# Ranking minibinder variants against Nodulation protein S

The target was Nodulation protein S from Bradyrhizobium diazoefficiens, a methyltransferase involved in making Nod factors. The site spanned several helices and loops, with a mix of aromatic, aliphatic and charged side chains.

Target sequence: MTQDENHQLLERELAVDDPWRLDTSAFEQQRYAQMLRMSRRDGDAASALEVGCAAGAFTEMLAPLCERLTVVDVMPQAIERTRLRTGKWSHISWVTCDIQRFSTTEQFDLIVVAEVLYYLRDVVEMHAAIRNLVSMLAPDETLIFGSARDEICQRWGHAAGAETVIALFNESLSEIERRHCCTGSASEDCLIVRFLKPGGASAQSNAGH

Starting minibinder, 63 residues: ELSPFQKVMVAFREGKATFSIVDGELVLKTDDPEIQILFEENKDDLRPYLRRYGELYDLPLRQ

Computed backbone of the complex, before any changes:
């Protein structure tokens, strides 16, 4: 190996910004692709909420679909990394906040919440957070939910995961589409659901007919 | 009561074990041979969990 080739390899290793390789995971890319497809609408969302931005890969995909985007994450470093990653966009509002404490009078026409709710202490807190999210969703509008399955989350030490949270969302929202994303790994297995908030006149059939 | 996954995470939160990424692979350092065995047997669960919020930002996992 030449001196120049050794130098290039060292520069690549020293410049790694994603040491956990979130952006290159096939499972994460499959998950993001489904979430993005479910987020599409006729025209841009007027005001969207993303709960949990992690490394900002999905935030970058969602930003061009919205006139305004609010991003909430409890981790200040997630907010800062995502803000820098999306620096070409001027319509994003950043909130460093626990979702349990996040409050606004704004009504969103798109909410995306993925891989967040199983961090809550128990099902009672999950249910309370779900009611809060539903209250911030405008009538006839869409919430995209994603989560690792109940069994996986319980192995991780959490109270519940996807199936439990989906049942709680269905108390107030209409499930219109569900996708299962998995790989050969037993721990890479999640459900992604598109929900519709009834507006009093909406009578939509479930997705997949 | 604690699953093997939870035992490894408790050791990490108590400062008895640390995680790192070496050549794209999750590595645990600990002086406790039981925790090392549990890690090796359960790293397929640990890796995707830690990927999202864990060691990505050098922050402890949220309870």

Every structure and binding verdict here came from computation, not experiment. Each mutant was made from the best binder so far, called the baseline, and compared with it.

## 1. Ser3Val, Phe5Val and Gln63Arg

These mutations changed the binder's opening loop, first helix and last residue. The starting design had no reliable pose from which to read contacts. Scoring placed the mutant above it in predicted affinity, and all three mutations were carried forward.

Val3 rested against target Gly157 and Val5 against target Trp156, while Arg63 made no lasting contact. Compact hydrophobic side chains probably suited this patch, though no mutation was tested alone.

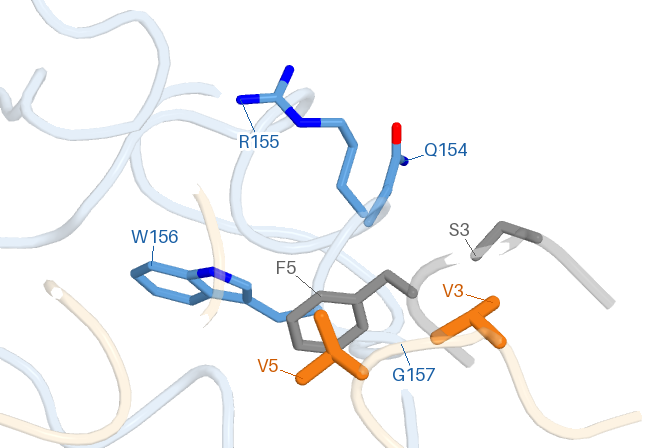
Phe5Val and Ser3Val near target Trp156 and Gly157, with old side chains gray, new ones orange and target residues blue. These views use one predicted model apiece and draw its polar contacts as dashes; only those that persist from model to model count as bonds in the text.

## 2. Val3Ser and Tyr57Ser

Both binder residues sat in loops, Val3 against target Gly157 and Tyr57 against target Met75. The mutant lost to the baseline on predicted affinity.

It had no dependable pose. Trading two packing side chains for small polar ones may have cost too much buried surface.

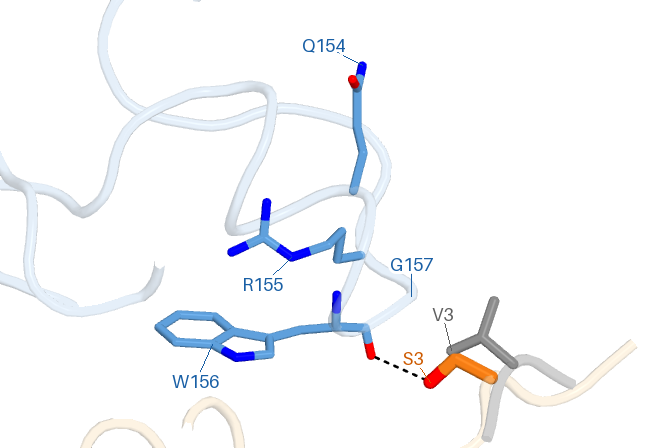
Val3Ser beside target Trp156 and Gly157.

## 3. Val3Ser, Gln6Glu and Leu26Tyr

Binder Val3 and first-helix Gln6 touched target Gly157, with Gln6 also hydrogen bonding to its backbone. Leu26, in the binder's second strand, had no steady target partner. Predicted affinity was severely compromised.

No reliable pose remained to explain why. Lost valine packing, an added charge or a tyrosine straining the fold could each have contributed.

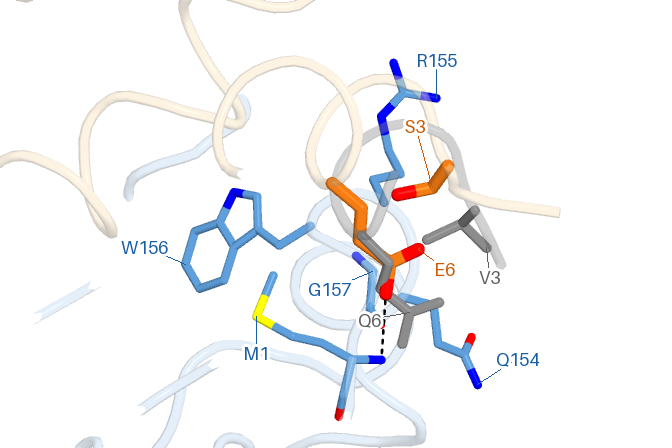
Gln6Glu and Val3Ser with target Arg155, Trp156 and Gly157.

## 4. Val10Glu, Glu55Met and Leu61Val

First-helix Val10 made no regular target contact. In the binder's closing loop, Glu55 touched target Leu22 and Ala55 and formed a backbone hydrogen bond to target Arg81, while Leu61 lay against target Pro19 and Trp20. The prediction was that this mutant plausibly bound about as well as the baseline, which stayed.

In a shifted pose, neither Glu10 nor Met55 engaged the target, and Val61 kept only target Pro19. The old contacts were apparently dispensable or compensated for.

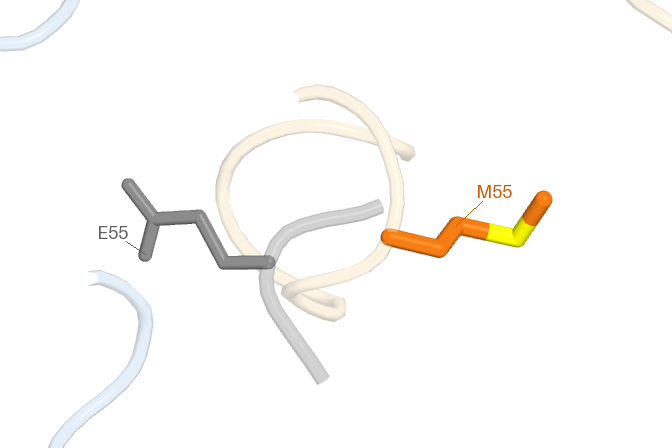
Glu55Met, with the old binder overlaid on the new pose and no target residue near enough to draw.

## 5. Tyr49Ala

Tyr49, in the binder's second helix, leaned on target Trp156. Scoring put the alanine mutant below the baseline in predicted binding.

Ala49 no longer held a target contact, the pose moved, and binder Arg52 lost its salt bridge to target Glu28. A methyl group was probably too small to cover the tryptophan ring.

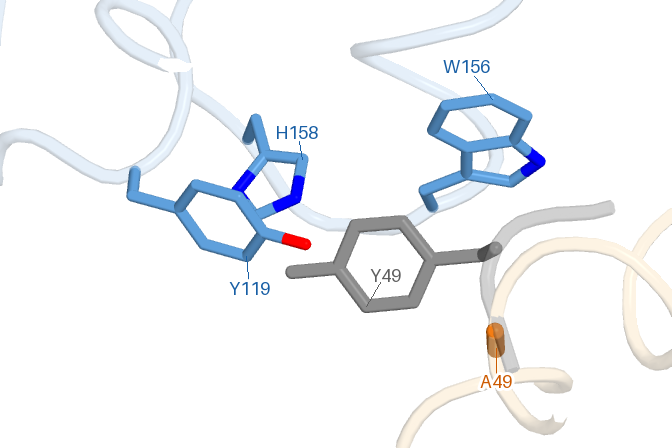
Tyr49Ala with target Tyr119, Trp156 and His158.

## 6. Asp44His and Tyr49Leu

In the second helix, binder Asp44 grazed target Ser187 and Tyr49 met target Trp156. The mutant tied on predicted affinity and was not kept.

The pose shifted, with His44 making a backbone hydrogen bond to target Ser187 and Leu49 preserving the tryptophan contact. Set beside the alanine result, this suggested that position 49 needed hydrophobic bulk more than an aromatic ring, although His44 may have compensated.

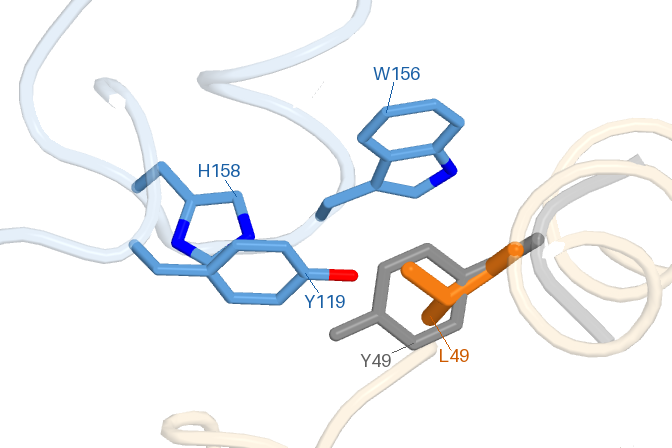
Tyr49Leu with target Tyr119, Trp156 and His158.

## 7. Glu55Arg

This reversed the charge of the binder loop residue that contacted target Leu22, Ala55 and Arg81. Computed affinity was essentially unaltered, so Glu55 stayed.

Arg55 formed a salt bridge with target Asp73, hydrogen bonded to the backbone of target Glu115, and lay along target Gly52, Ala54, Met75 and Ala78. However, the binder moved, parting its Leu50 from target Trp20 and its Tyr57 from target Met75. Gains and losses probably cancelled.

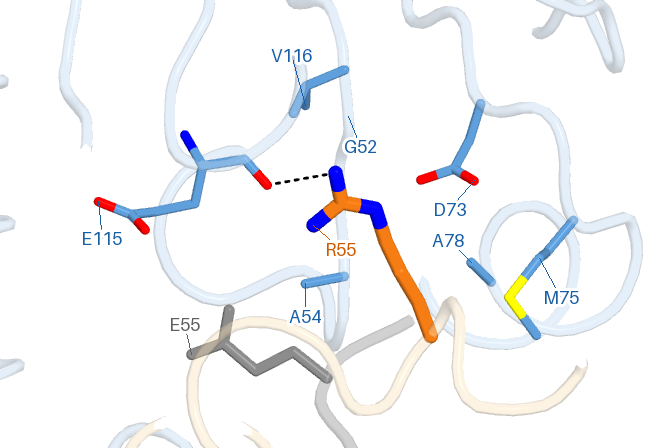
Glu55Arg among target Asp73, Met75 and Glu115, with the old binder overlaid on the new pose.

## 8. Pro48Ser and Tyr53Thr

Both positions lay in the binder's second helix, where Pro48 touched target Ser187 and Glu188 and Tyr53 had no consistent partner. By prediction, the mutant plausibly bound far better, and it became the baseline.

Ser48 hydrogen bonded to the backbone of target Ser187, and Thr53 met target Tyr119 through packing and a backbone hydrogen bond. In the shifted pose, binder Asp45 and Arg52 also pressed against target Trp156. Removing a helical proline and a bulky ring may have let the helix seat better, but their contributions were not separated.

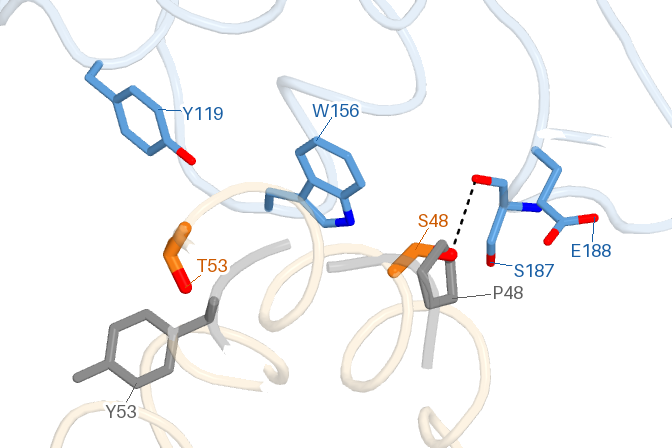
Pro48Ser and Tyr53Thr with target Tyr119, Trp156, Ser187 and Glu188.

## 9. Ile21Leu, Asp45Thr and Arg52Trp

Binder Ile21, in the first strand, touched target Trp20. On the second helix, Asp45 paired with target Arg155 and hydrogen bonded to target Trp156 and Ser187, while Arg52 formed salt bridges with target Glu28 and Glu115. The mutant lost heavily on predicted affinity.

No trustworthy pose emerged. Removing complementary charges while introducing a bulky indole was a likely cause, though no single mutation could be blamed.

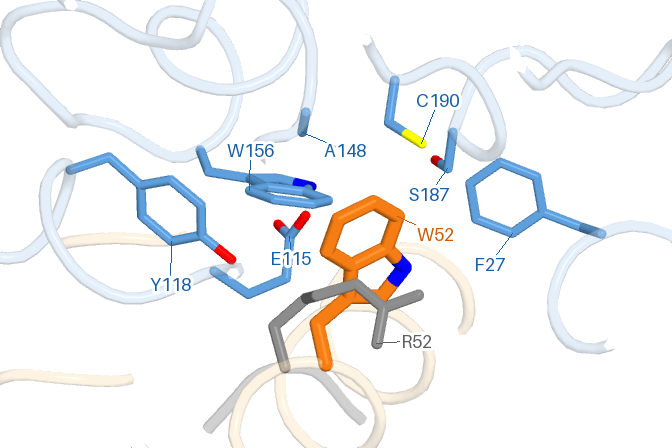
Arg52Trp with target Phe27, Glu115, Tyr118 and Trp156.

## 10. Gln6Ala

Binder Gln6 touched target Gly157 and hydrogen bonded to its backbone. Scoring left the mutant level with the baseline in predicted binding, and it was not adopted.

Ala6 only brushed target Trp156 and Gly157, and binder Asp45 lost its hydrogen bonds to target Trp156 and Ser187. These bonds seemed replaceable, perhaps by new contacts such as binder Arg47 against target Trp20.

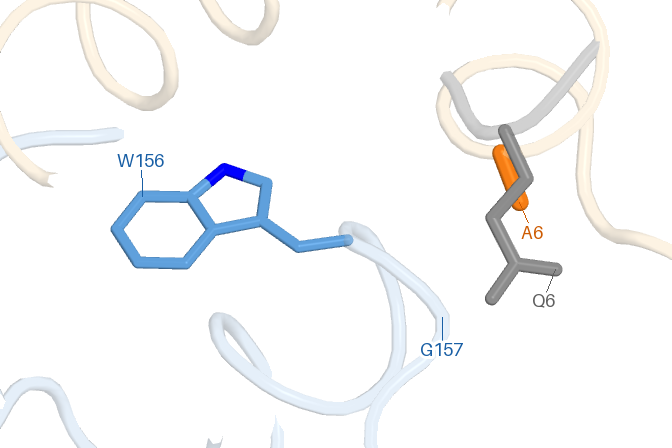
Gln6Ala beside target Trp156 and Gly157.

## 11. Glu55Met

In this baseline, the binder's loop residue Glu55 had no persistent target contact. The methionine mutant lost on predicted affinity.

Met55 did reach target Met75. Binder Asp45 shed hydrogen bonds, but the same ones had vanished without penalty in mutant 10, so the contacts did not clearly explain the drop.

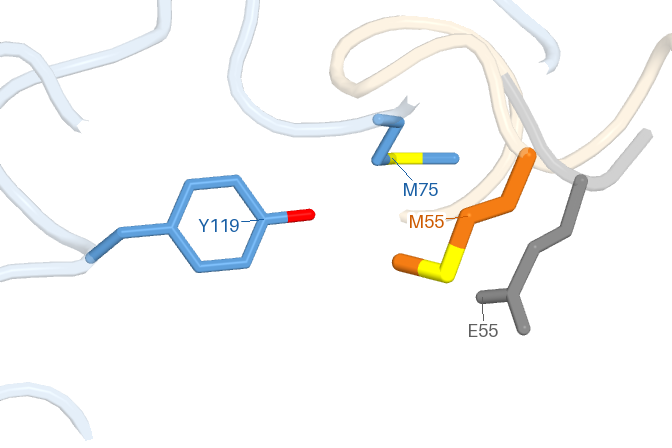
Glu55Met with target Met75 and Tyr119.

## 12. Ile21Leu and Leu56Ala

Binder Ile21 rested on target Trp20, while Leu56, in the closing loop, had no steady partner. Modelled affinity was compromised.

Leu21 kept that contact, and Ala56 touched target Trp20 and Leu22, with a backbone hydrogen bond to the tryptophan. Elsewhere, binder Tyr49 left target Tyr119. Gains around target Trp20 may have come at the expense of the second helix's fit.

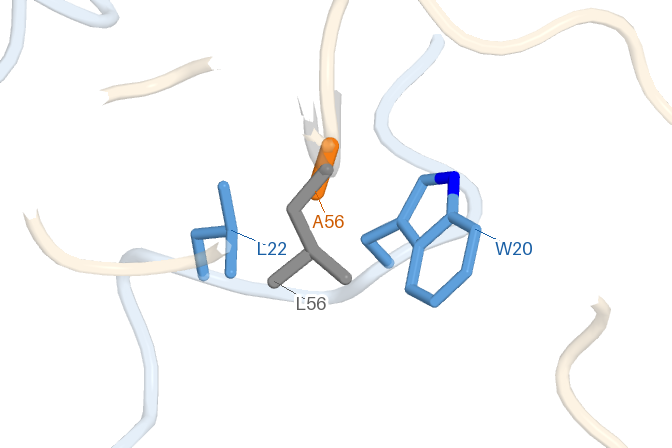
Leu56Ala with target Trp20 and Leu22.

## 13. Arg52Val and Thr53Ile

Binder Arg52 bridged target Glu28 and Glu115 and touched target Trp156, but sat near the like charge of target Arg31. Both it and Thr53 made backbone hydrogen bonds to target Tyr119. The mutant was predicted to bind about equally well, and the baseline stood.

In a shifted pose, Val52 still contacted target Glu115 and Trp156, and Ile53 target Tyr119. Retained packing and relief from repulsion may have offset the missing salt bridges.

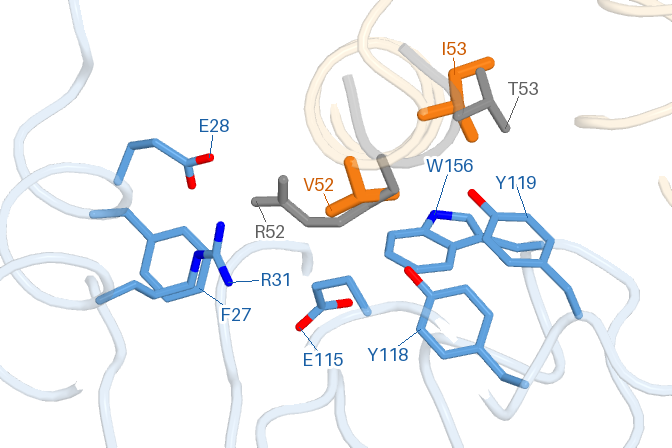
Arg52Val and Thr53Ile with target Glu28, Arg31, Glu115, Tyr119 and Trp156.

## 14. Gln6Ser, Ile21Leu and Asp44Lys

Binder Gln6 bonded to target Gly157, Ile21 touched target Trp20, and Asp44 skimmed target Ser185 and Ser187. Scoring ranked the mutant's predicted binding below the baseline's.

Ser6 hydrogen bonded to the backbone of target Trp156, Lys44 stayed peripheral, and Leu21 merely grazed target Leu22. Binder Leu61 also left target Trp20, so poorer coverage of that ring may have mattered. Ile21Leu recurred in losing mutants but was never isolated.

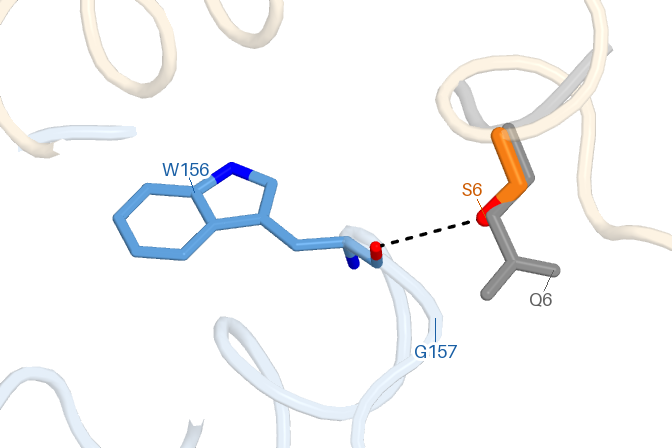
Gln6Ser beside target Trp156 and Gly157.

## 15. Val3Thr and Val5Phe

Binder Val3 and Val5 sat against target Gly157 and Trp156, respectively. The mutant fell behind on predicted affinity.

Thr3 hydrogen bonded to the backbone of target Arg155, and Phe5 still touched target Trp156, but binder Asp45 lost its packing and backbone hydrogen bond there. The larger ring may have crowded the patch, or a polar residue may have suited position 3 poorly.

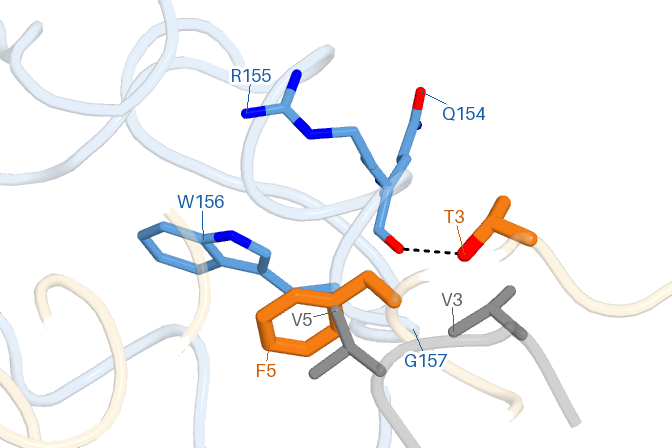
Val3Thr and Val5Phe with target Arg155, Trp156 and Gly157.

## 16. Leu61Val

Leu61, in the binder's closing loop, lay against target Trp20. By prediction, the valine mutant plausibly bound better, and it was kept.

Val61 touched the same tryptophan, so the contacts offered little explanation. A shorter, branched side chain might have fitted with less loss of flexibility. The same mutation had been part of the tie in mutant 4, with other changes and a different baseline.

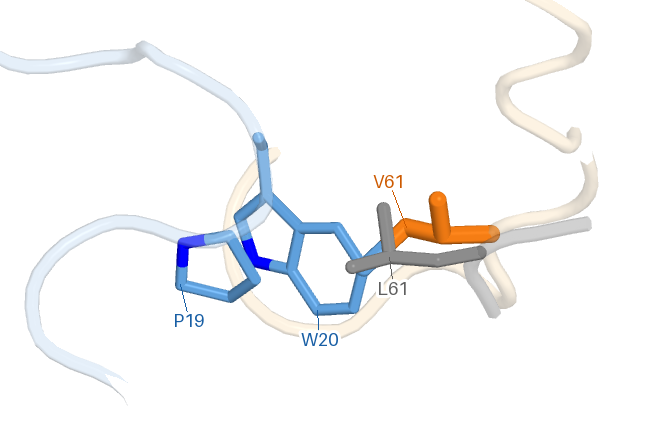
Leu61Val with target Pro19 and Trp20.

## The final design and what the target wants

Mutant 16 was the overall best, far ahead of the start in predicted binding. It carried Ser3Val, Phe5Val, Pro48Ser, Tyr53Thr, Leu61Val and Gln63Arg.

Final sequence: ELVPVQKVMVAFREGKATFSIVDGELVLKTDDPEIQILFEENKDDLRSYLRRTGELYDLPVRR

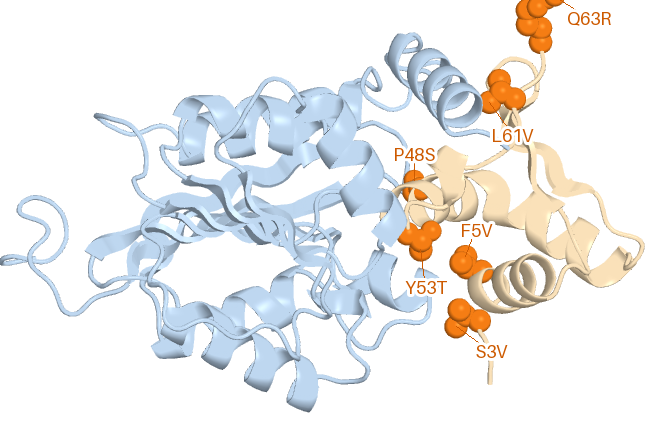
The whole final complex, with the target pale blue, the binder pale orange and side chains that differ from the start as orange spheres.

The predictions favored an interface built on the binder's second helix. That meant a sizeable hydrophobic side chain at 49 against target Trp156, and the small polar pair Ser48 and Thr53, with the latter against target Tyr119. Binder Asp45 matched target Arg155, and Arg52 matched target Glu28 and Glu115, although valine at 52 with isoleucine at 53 served about equally well.

On the flanks, the predictions favored compact valines at binder positions 3, 5 and 61, against target Gly157, Trp156 and Trp20, respectively. The closing loop also set Leu56 and Tyr57 against target Leu22 and paired Asp58 with target Arg81. Position 6 tolerated alanine, and 55 tolerated arginine in an earlier baseline.

The predictions argued against alanine at 49 and methionine alone at 55. They also disfavored combinations that made position 3 polar, put leucine at 21, or replaced Asp45 and Arg52 together. New contacts were not enough by themselves, since several mutants gained them and still ranked lower.